The target is the sugar-non-specific nuclease inhibitor NuiA-like protein from Cyanobacteriota.

Target sequence: MELQPEHYELAIALSAIEGAMAGLWYPSESDALVSLVIYADPLPDTEALAHKLGAGEEHLEIRPAETFFRPVLNNPYWASEQGGHLAQKFANLRDVLETHLEDIHSIRVGVVNVTVYLLGRHSSGCFLGACTHVVET

Starting minibinder: SLEEKEEALAELARDLLEALEIEDEEEQEREIKRIAEEHGFDFDKLVRAIIIELDGMLYIILIIDEDGERYFLTYNVEEGSYVFFNEDEYNN

All structures and effects here were computed, and none was confirmed by experiment.

The first step was E53V/L54I, and its predicted affinity came out behind the starting design's. On the binder's first strand, Leu54 had rested against the target's His7, while Glu53 only grazed the target's Ala40. The variant could not be placed reliably on the target, so the contacts gave no explanation, and both mutations were dropped.

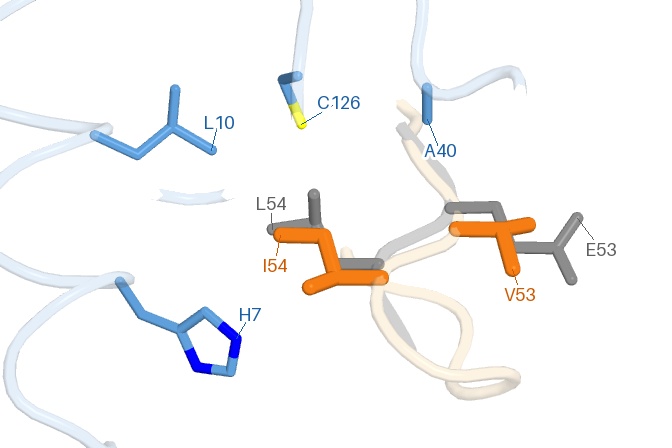
L54I and E53V near the target's His7, Leu10, Ala40 and Cys126, with old side chains gray, new ones orange and target residues blue. Dashes in these pictures mark polar contacts in a single prediction; some don't hold up in repeat predictions, and the text doesn't count them.

Next, I63H/F72K was modeled, and it appeared to impair binding. Ile63 on the binder's second strand and Phe72 on its third had together covered Ala11, Ile12, Leu14 and Ser15 of a target helix. No dependable binding mode emerged, perhaps because polar and charged groups suited this mostly nonpolar patch poorly.

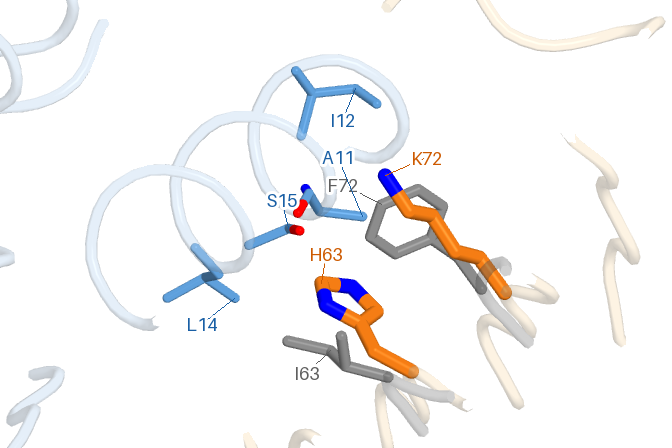
F72K and I63H laid onto the parent's pose, beside the target's Ala11, Ile12, Leu14 and Ser15.

With L54I/D88E on the binder, predicted binding went up. Ile54 kept the contact with the target's His7 and also reached its Cys126, while binder loop position 88 made no lasting contact as either acid. The binder's Arg48 lost a hydrogen bond to the backbone of the target's Leu36. Isoleucine's branching may have fitted the site better, and its success here cast suspicion on E53V in the first step. This variant became the parent.

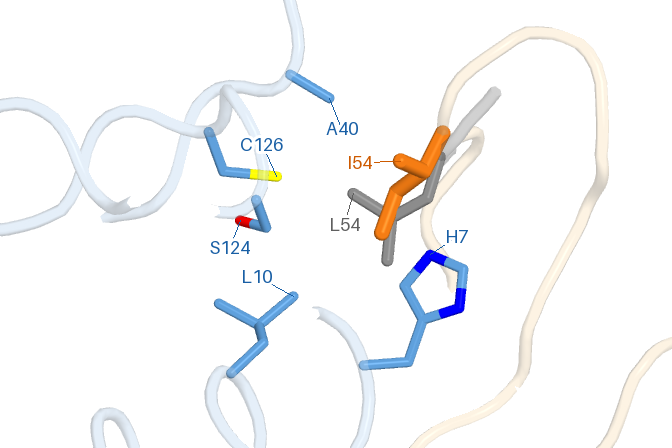
L54I among the target's His7, Leu10, Ala40, Ser124 and Cys126.

The computed affinity of I52L/Y59D/I63E fell far behind the parent's. The binder's Ile52 had sat against the target's Ile38 and Ala40, Tyr59 against Leu3 and His7, and Ile63 against Leu14 and Ser15. The variant's position was left uncertain. Burying two carboxylates was probably costly, though no single mutation could be blamed.

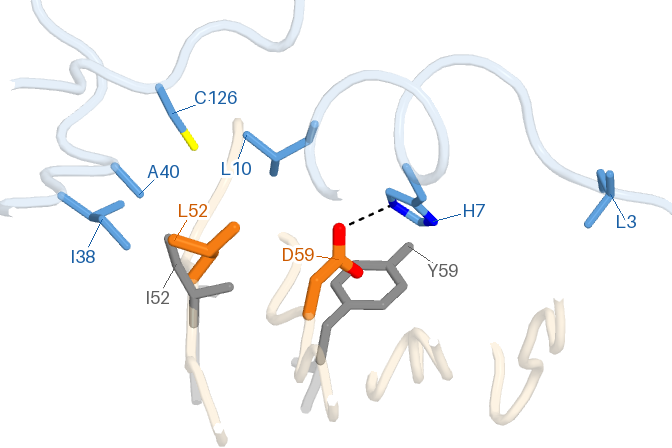
I52L and Y59D with the target's Leu3, His7, Leu10, Ile38, Ala40 and Cys126.

Modeling Y59F/F85A suggested that it greatly impaired binding. The binder's Tyr59, next to the target's Leu3 and His7, lost only its hydroxyl. Phe85, on the binder's fourth strand, lost the whole ring that had lain against the target's Tyr8 and Ile12. That looked like the bigger sacrifice, but there was no trustworthy complex to check it against.

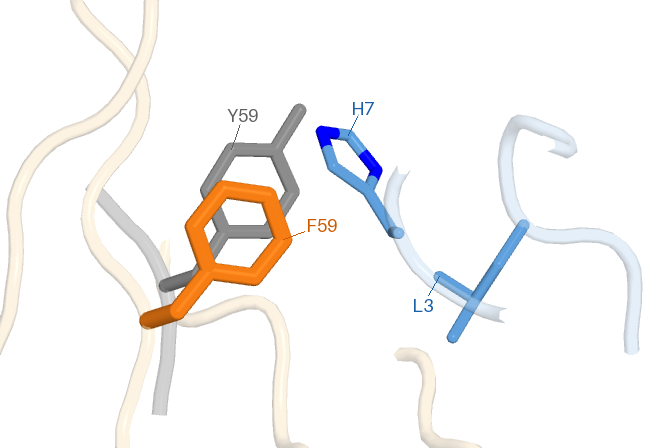
Y59F beside the target's Leu3 and His7.

For I50K/I52M/Y59D, predicted binding was far down on the parent. The binder's Ile50 and Ile52 had both touched Ile38 on a target strand, and Tyr59 had covered the target's Leu3 and His7. The variant found no convincing placement. Two new charges and a flexible methionine were plausibly poor substitutes for those snug side chains.

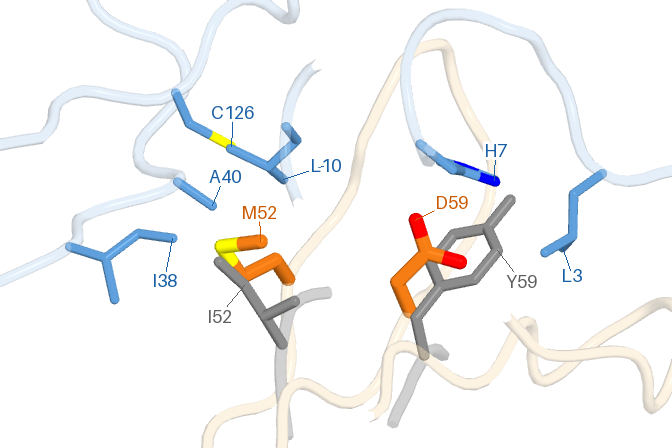
I52M and Y59D with the target's Leu3, His7, Leu10, Ile38, Ala40 and Cys126.

The R48K/F72Y variant came out behind the parent in predicted affinity. The binder's Arg48 had formed a salt bridge with the target's Glu18 and leaned on its Leu36, and Phe72 had faced the target's Ala11, Ile12 and Ser15. Both swaps were conservative, yet the binding mode became uncertain. Lysine's different reach or an awkwardly buried tyrosine hydroxyl could have been responsible.

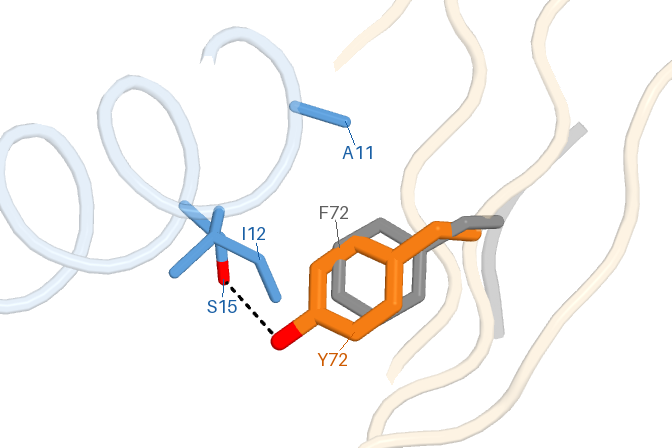
F72Y against the target's Ala11, Ile12 and Ser15.

When I63K/F85Y was modeled, binding appeared to suffer badly. A charge replaced the binder isoleucine lying on the target's Leu14 and Ser15, and a hydroxyl was added to the ring lying on its Tyr8 and Ile12. No reliable arrangement resulted. As with histidine and glutamate, the polar replacement at 63 was a likely contributor.

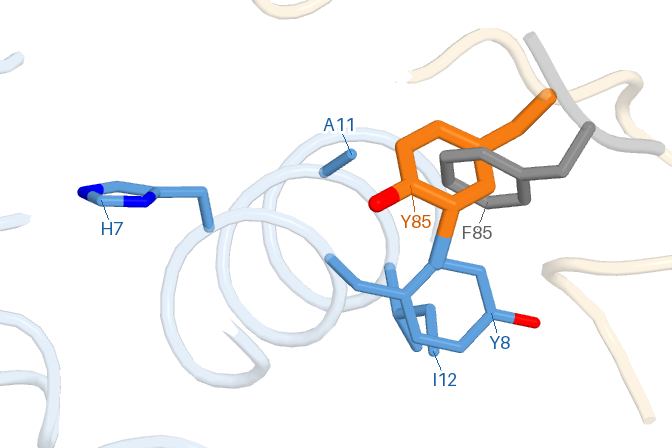
F85Y near the target's His7, Tyr8, Ala11 and Ile12.

D55K/T74I raised predicted binding over the parent. In a binder loop, Asp55 had made no stable contact, whereas Lys55 formed a salt bridge with the target's Glu6. On the third strand, Thr74 had only brushed the target's Leu3, His7 and Ala11, and Ile74 settled against Leu3 and Ala11. Complementary charge and fuller nonpolar packing could both have helped, and both mutations were carried forward.

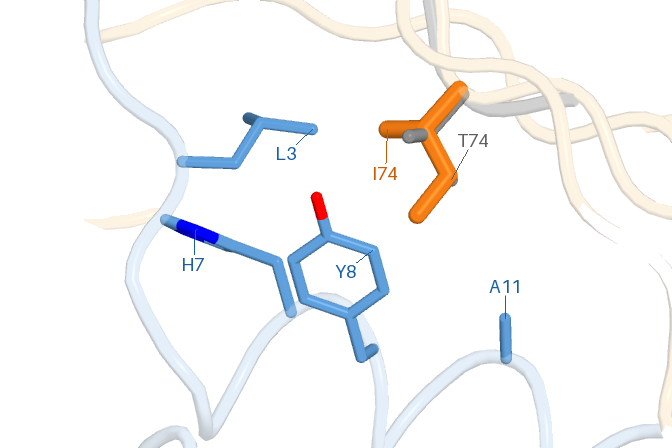
T74I among the target's Leu3, His7, Tyr8 and Ala11.

The expected affinity of I50V/Y82H came out ahead, making it the new parent. Neither new side chain did much directly: Val50 skimmed the target's Leu14 and Ile38, where Ile50 had skimmed Ile38, and the previously uninvolved position 82 now just reached the target's Met1. Elsewhere, the binder's Ile54 and Ile61 gained contact with the target's Leu10, and Ile61 with its Ala11, while the binder's Glu79 lost a hydrogen bond to the Met1 backbone. The smaller valine may have let the sheet sit closer to the helix.

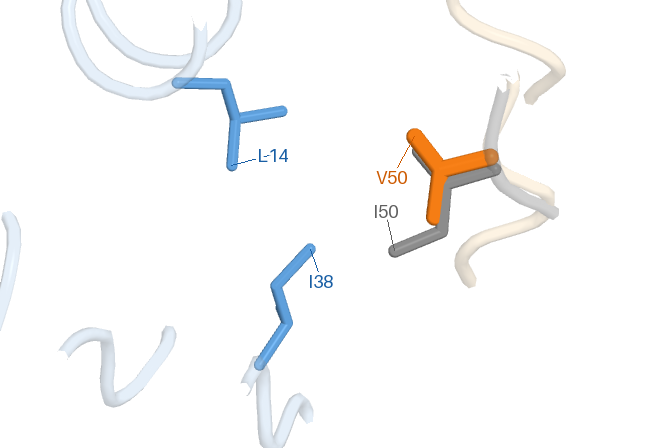
I50V beside the target's Leu14 and Ile38.

In the model, I54Q/K55H appeared to weaken binding sharply. The binder's Gln54 traded packing on the target's His7 and Leu10 for hydrogen bonds to His7 and the backbone of Ser124, and His55 gave up the salt bridge with the target's Glu6. The binder's Ile52, Ile74 and Phe85 also lost nonpolar contacts. The new hydrogen bonds apparently could not make up for those losses.

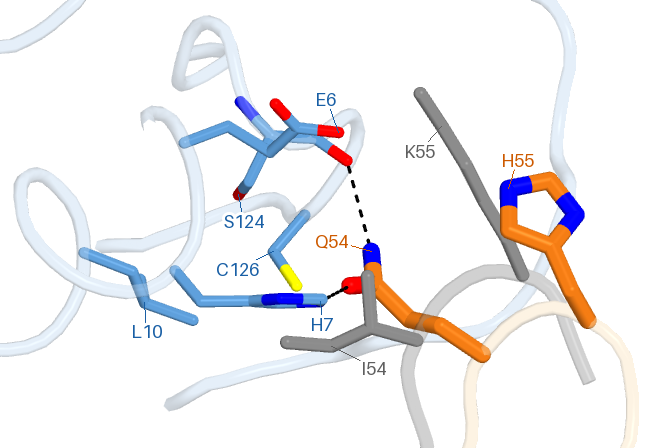
I54Q and K55H with the target's Glu6, His7, Leu10, Ser124 and Cys126.

With V50F/I63S, computed binding was down. The binder's Phe50 spread across the target's Leu14, Ser15, Glu18 and Leu36, and Ser63 hydrogen-bonded to Ser15 in place of isoleucine's packing on Leu14 and Ser15. The binder's Arg48 lost its packing on Leu36, and its Ile61 left the target's Leu10. The large ring may have disturbed its neighbors, or serine may have covered the helix too poorly.

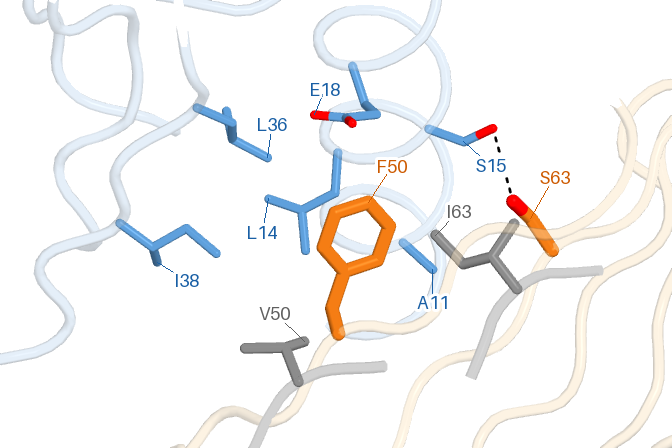
V50F and I63S among the target's Ala11, Leu14, Ser15, Glu18, Leu36 and Ile38.

The predicted affinity of I52S/E79W/Y90M trailed the parent's by a wide margin. The binder's Ile52 had nestled against the target's Ile38, Ala40 and Cys126. In the binder's loops, Glu79 had hardly reached the target's Met1, but Tyr90 had lain on Tyr8, Glu9 and Ile12 and hydrogen-bonded to Glu9. The variant could not be docked convincingly, possibly because two well-seated side chains went at once.

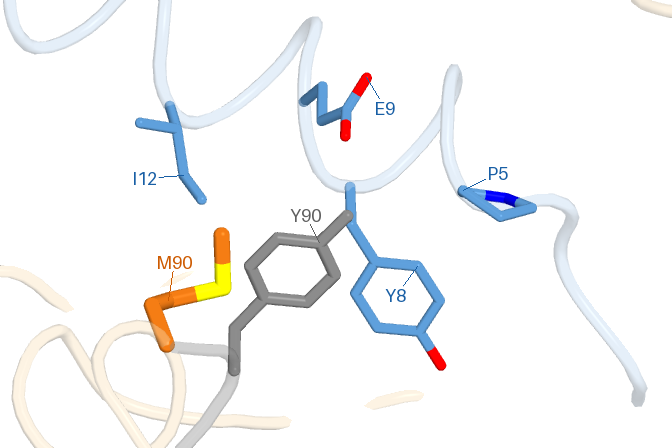
Y90M laid onto the parent's pose, near the target's Pro5, Tyr8, Glu9 and Ile12.

Modeled next was I52V/F72A/E87I, which appeared to enhance binding and became the parent. The binder's Val52 kept the target's Ile38, Ala40 and Cys126 and added Leu10. Ala72 only grazed the target's Ala11, abandoning the ring's broad contact, and Ile87 gave the target's Ile12 a nonpolar partner in place of glutamate. Neighboring contacts shifted both ways, and the binder's Tyr59 gained a hydrogen bond to the target's His7. Credit could not be divided, but the ring at 72 was evidently dispensable here, so the earlier lysine and tyrosine may have suffered from polarity or from their companion mutations.

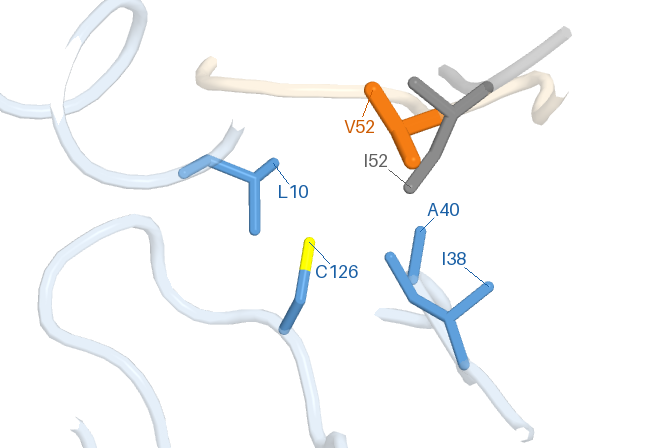
I52V among the target's Leu10, Ile38, Ala40 and Cys126.

I74S/N76K on the binder's third strand sent predicted binding far down. Ser74 hydrogen-bonded to the target's His7 but no longer covered its Leu3, and Lys76 lost the contact Asn76 had made with the target's Met1. The binder's Tyr59 also lost Leu3 and its hydrogen bond to His7. The hold on the target's N-terminus seemed to have loosened.

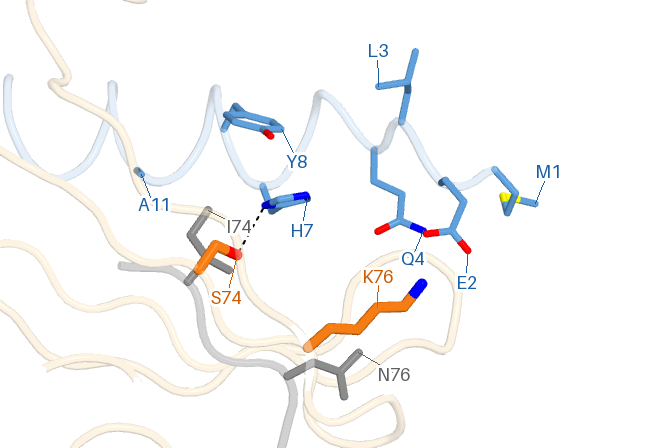
I74S and N76K near the target's Met1, Leu3, His7, Tyr8 and Ala11.

The modeled affinity of A10G/K33R/E53V came out far behind. Binder positions 10 and 33, both in helices, had no persistent target contact before or after, and Val53 only brushed the target's Ala40 and Cys126. The binder's Arg48 lost its salt bridge with the target's Glu18, but the local contacts did not explain why. Glycine may have destabilized its helix, and E53V had now appeared in two losing variants.

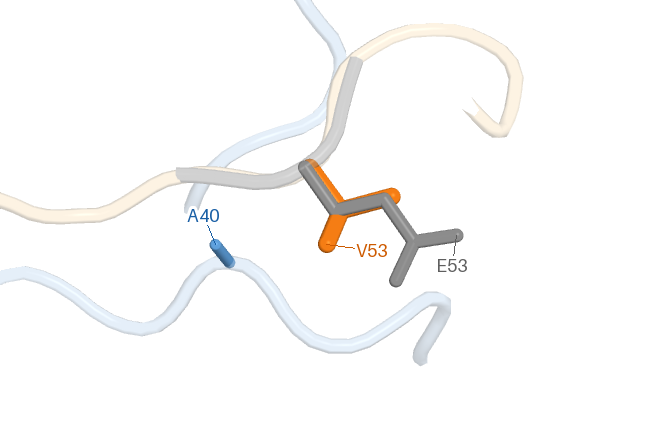
E53V beside the target's Ala40.

When E11A/R48V was modeled, binding appeared about unchanged, and the parent was kept. Binder position 11 stayed clear of the target. Val48 lay against the target's Leu14 and Glu18, giving up arginine's salt bridge with Glu18 and its contacts with Leu36. The binder's Arg70 took over that salt bridge, which may have compensated. The binder's Glu25 also paired with the target's Lys52, though it came close to the like-charged Asp41.

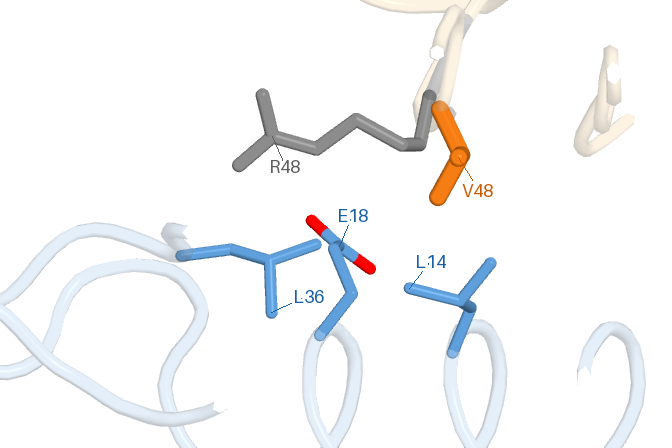
R48V near the target's Leu14, Glu18 and Leu36.

The best design therefore carried I50V/I52V/L54I/D55K/F72A/T74I/Y82H/E87I/D88E. It was predicted to bind far better than the start, with a confidently modeled interface.

Final sequence: SLEEKEEALAELARDLLEALEIEDEEEQEREIKRIAEEHGFDFDKLVRAVIVEIKGMLYIILIIDEDGERYALIYNVEEGSHVFFNIEEYNN

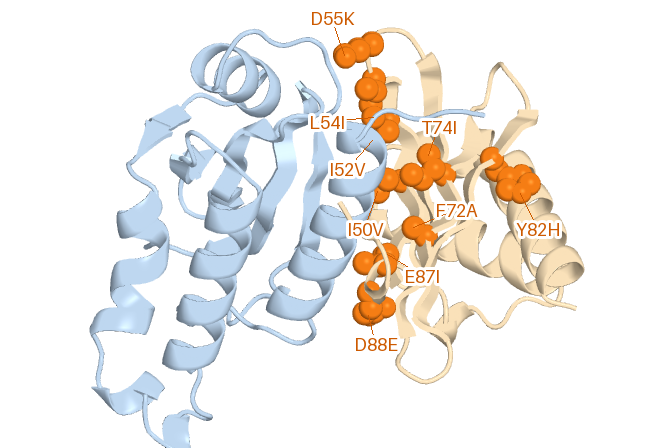
The final complex, with the target pale blue, the binder pale orange and side chains that differ from the start as orange spheres.

The predictions favored a mostly nonpolar binder sheet laid over the target's N-terminal helix and the neighboring Ile38, Ala40 and Cys126. Compact branched side chains suited the center: valine at binder positions 50 and 52, and isoleucine at 54, 61, 63 and 74, with alanine sufficient at 72. Around them, the binder's Tyr59 met the target's Leu3 and His7, and Phe85, Ile87 and Tyr90 covered its Tyr8 and Ile12. The binder's Asn76, Ser81 and Val83 held the target's Met1.

Positive charge was favored at the edges, with the binder's Lys55 facing the target's Glu6 and an arginine, at 48 or apparently 70, facing its Glu18. Since mutations were always tested in groups, the warnings are patterns rather than isolated effects. The predictions disfavored polar or charged replacements at binder positions 50, 52, 54, 63 and 74, even when they made new hydrogen bonds, along with a bulky ring at 50, valine at 53, and changes to the aromatics at 59, 85 and 90.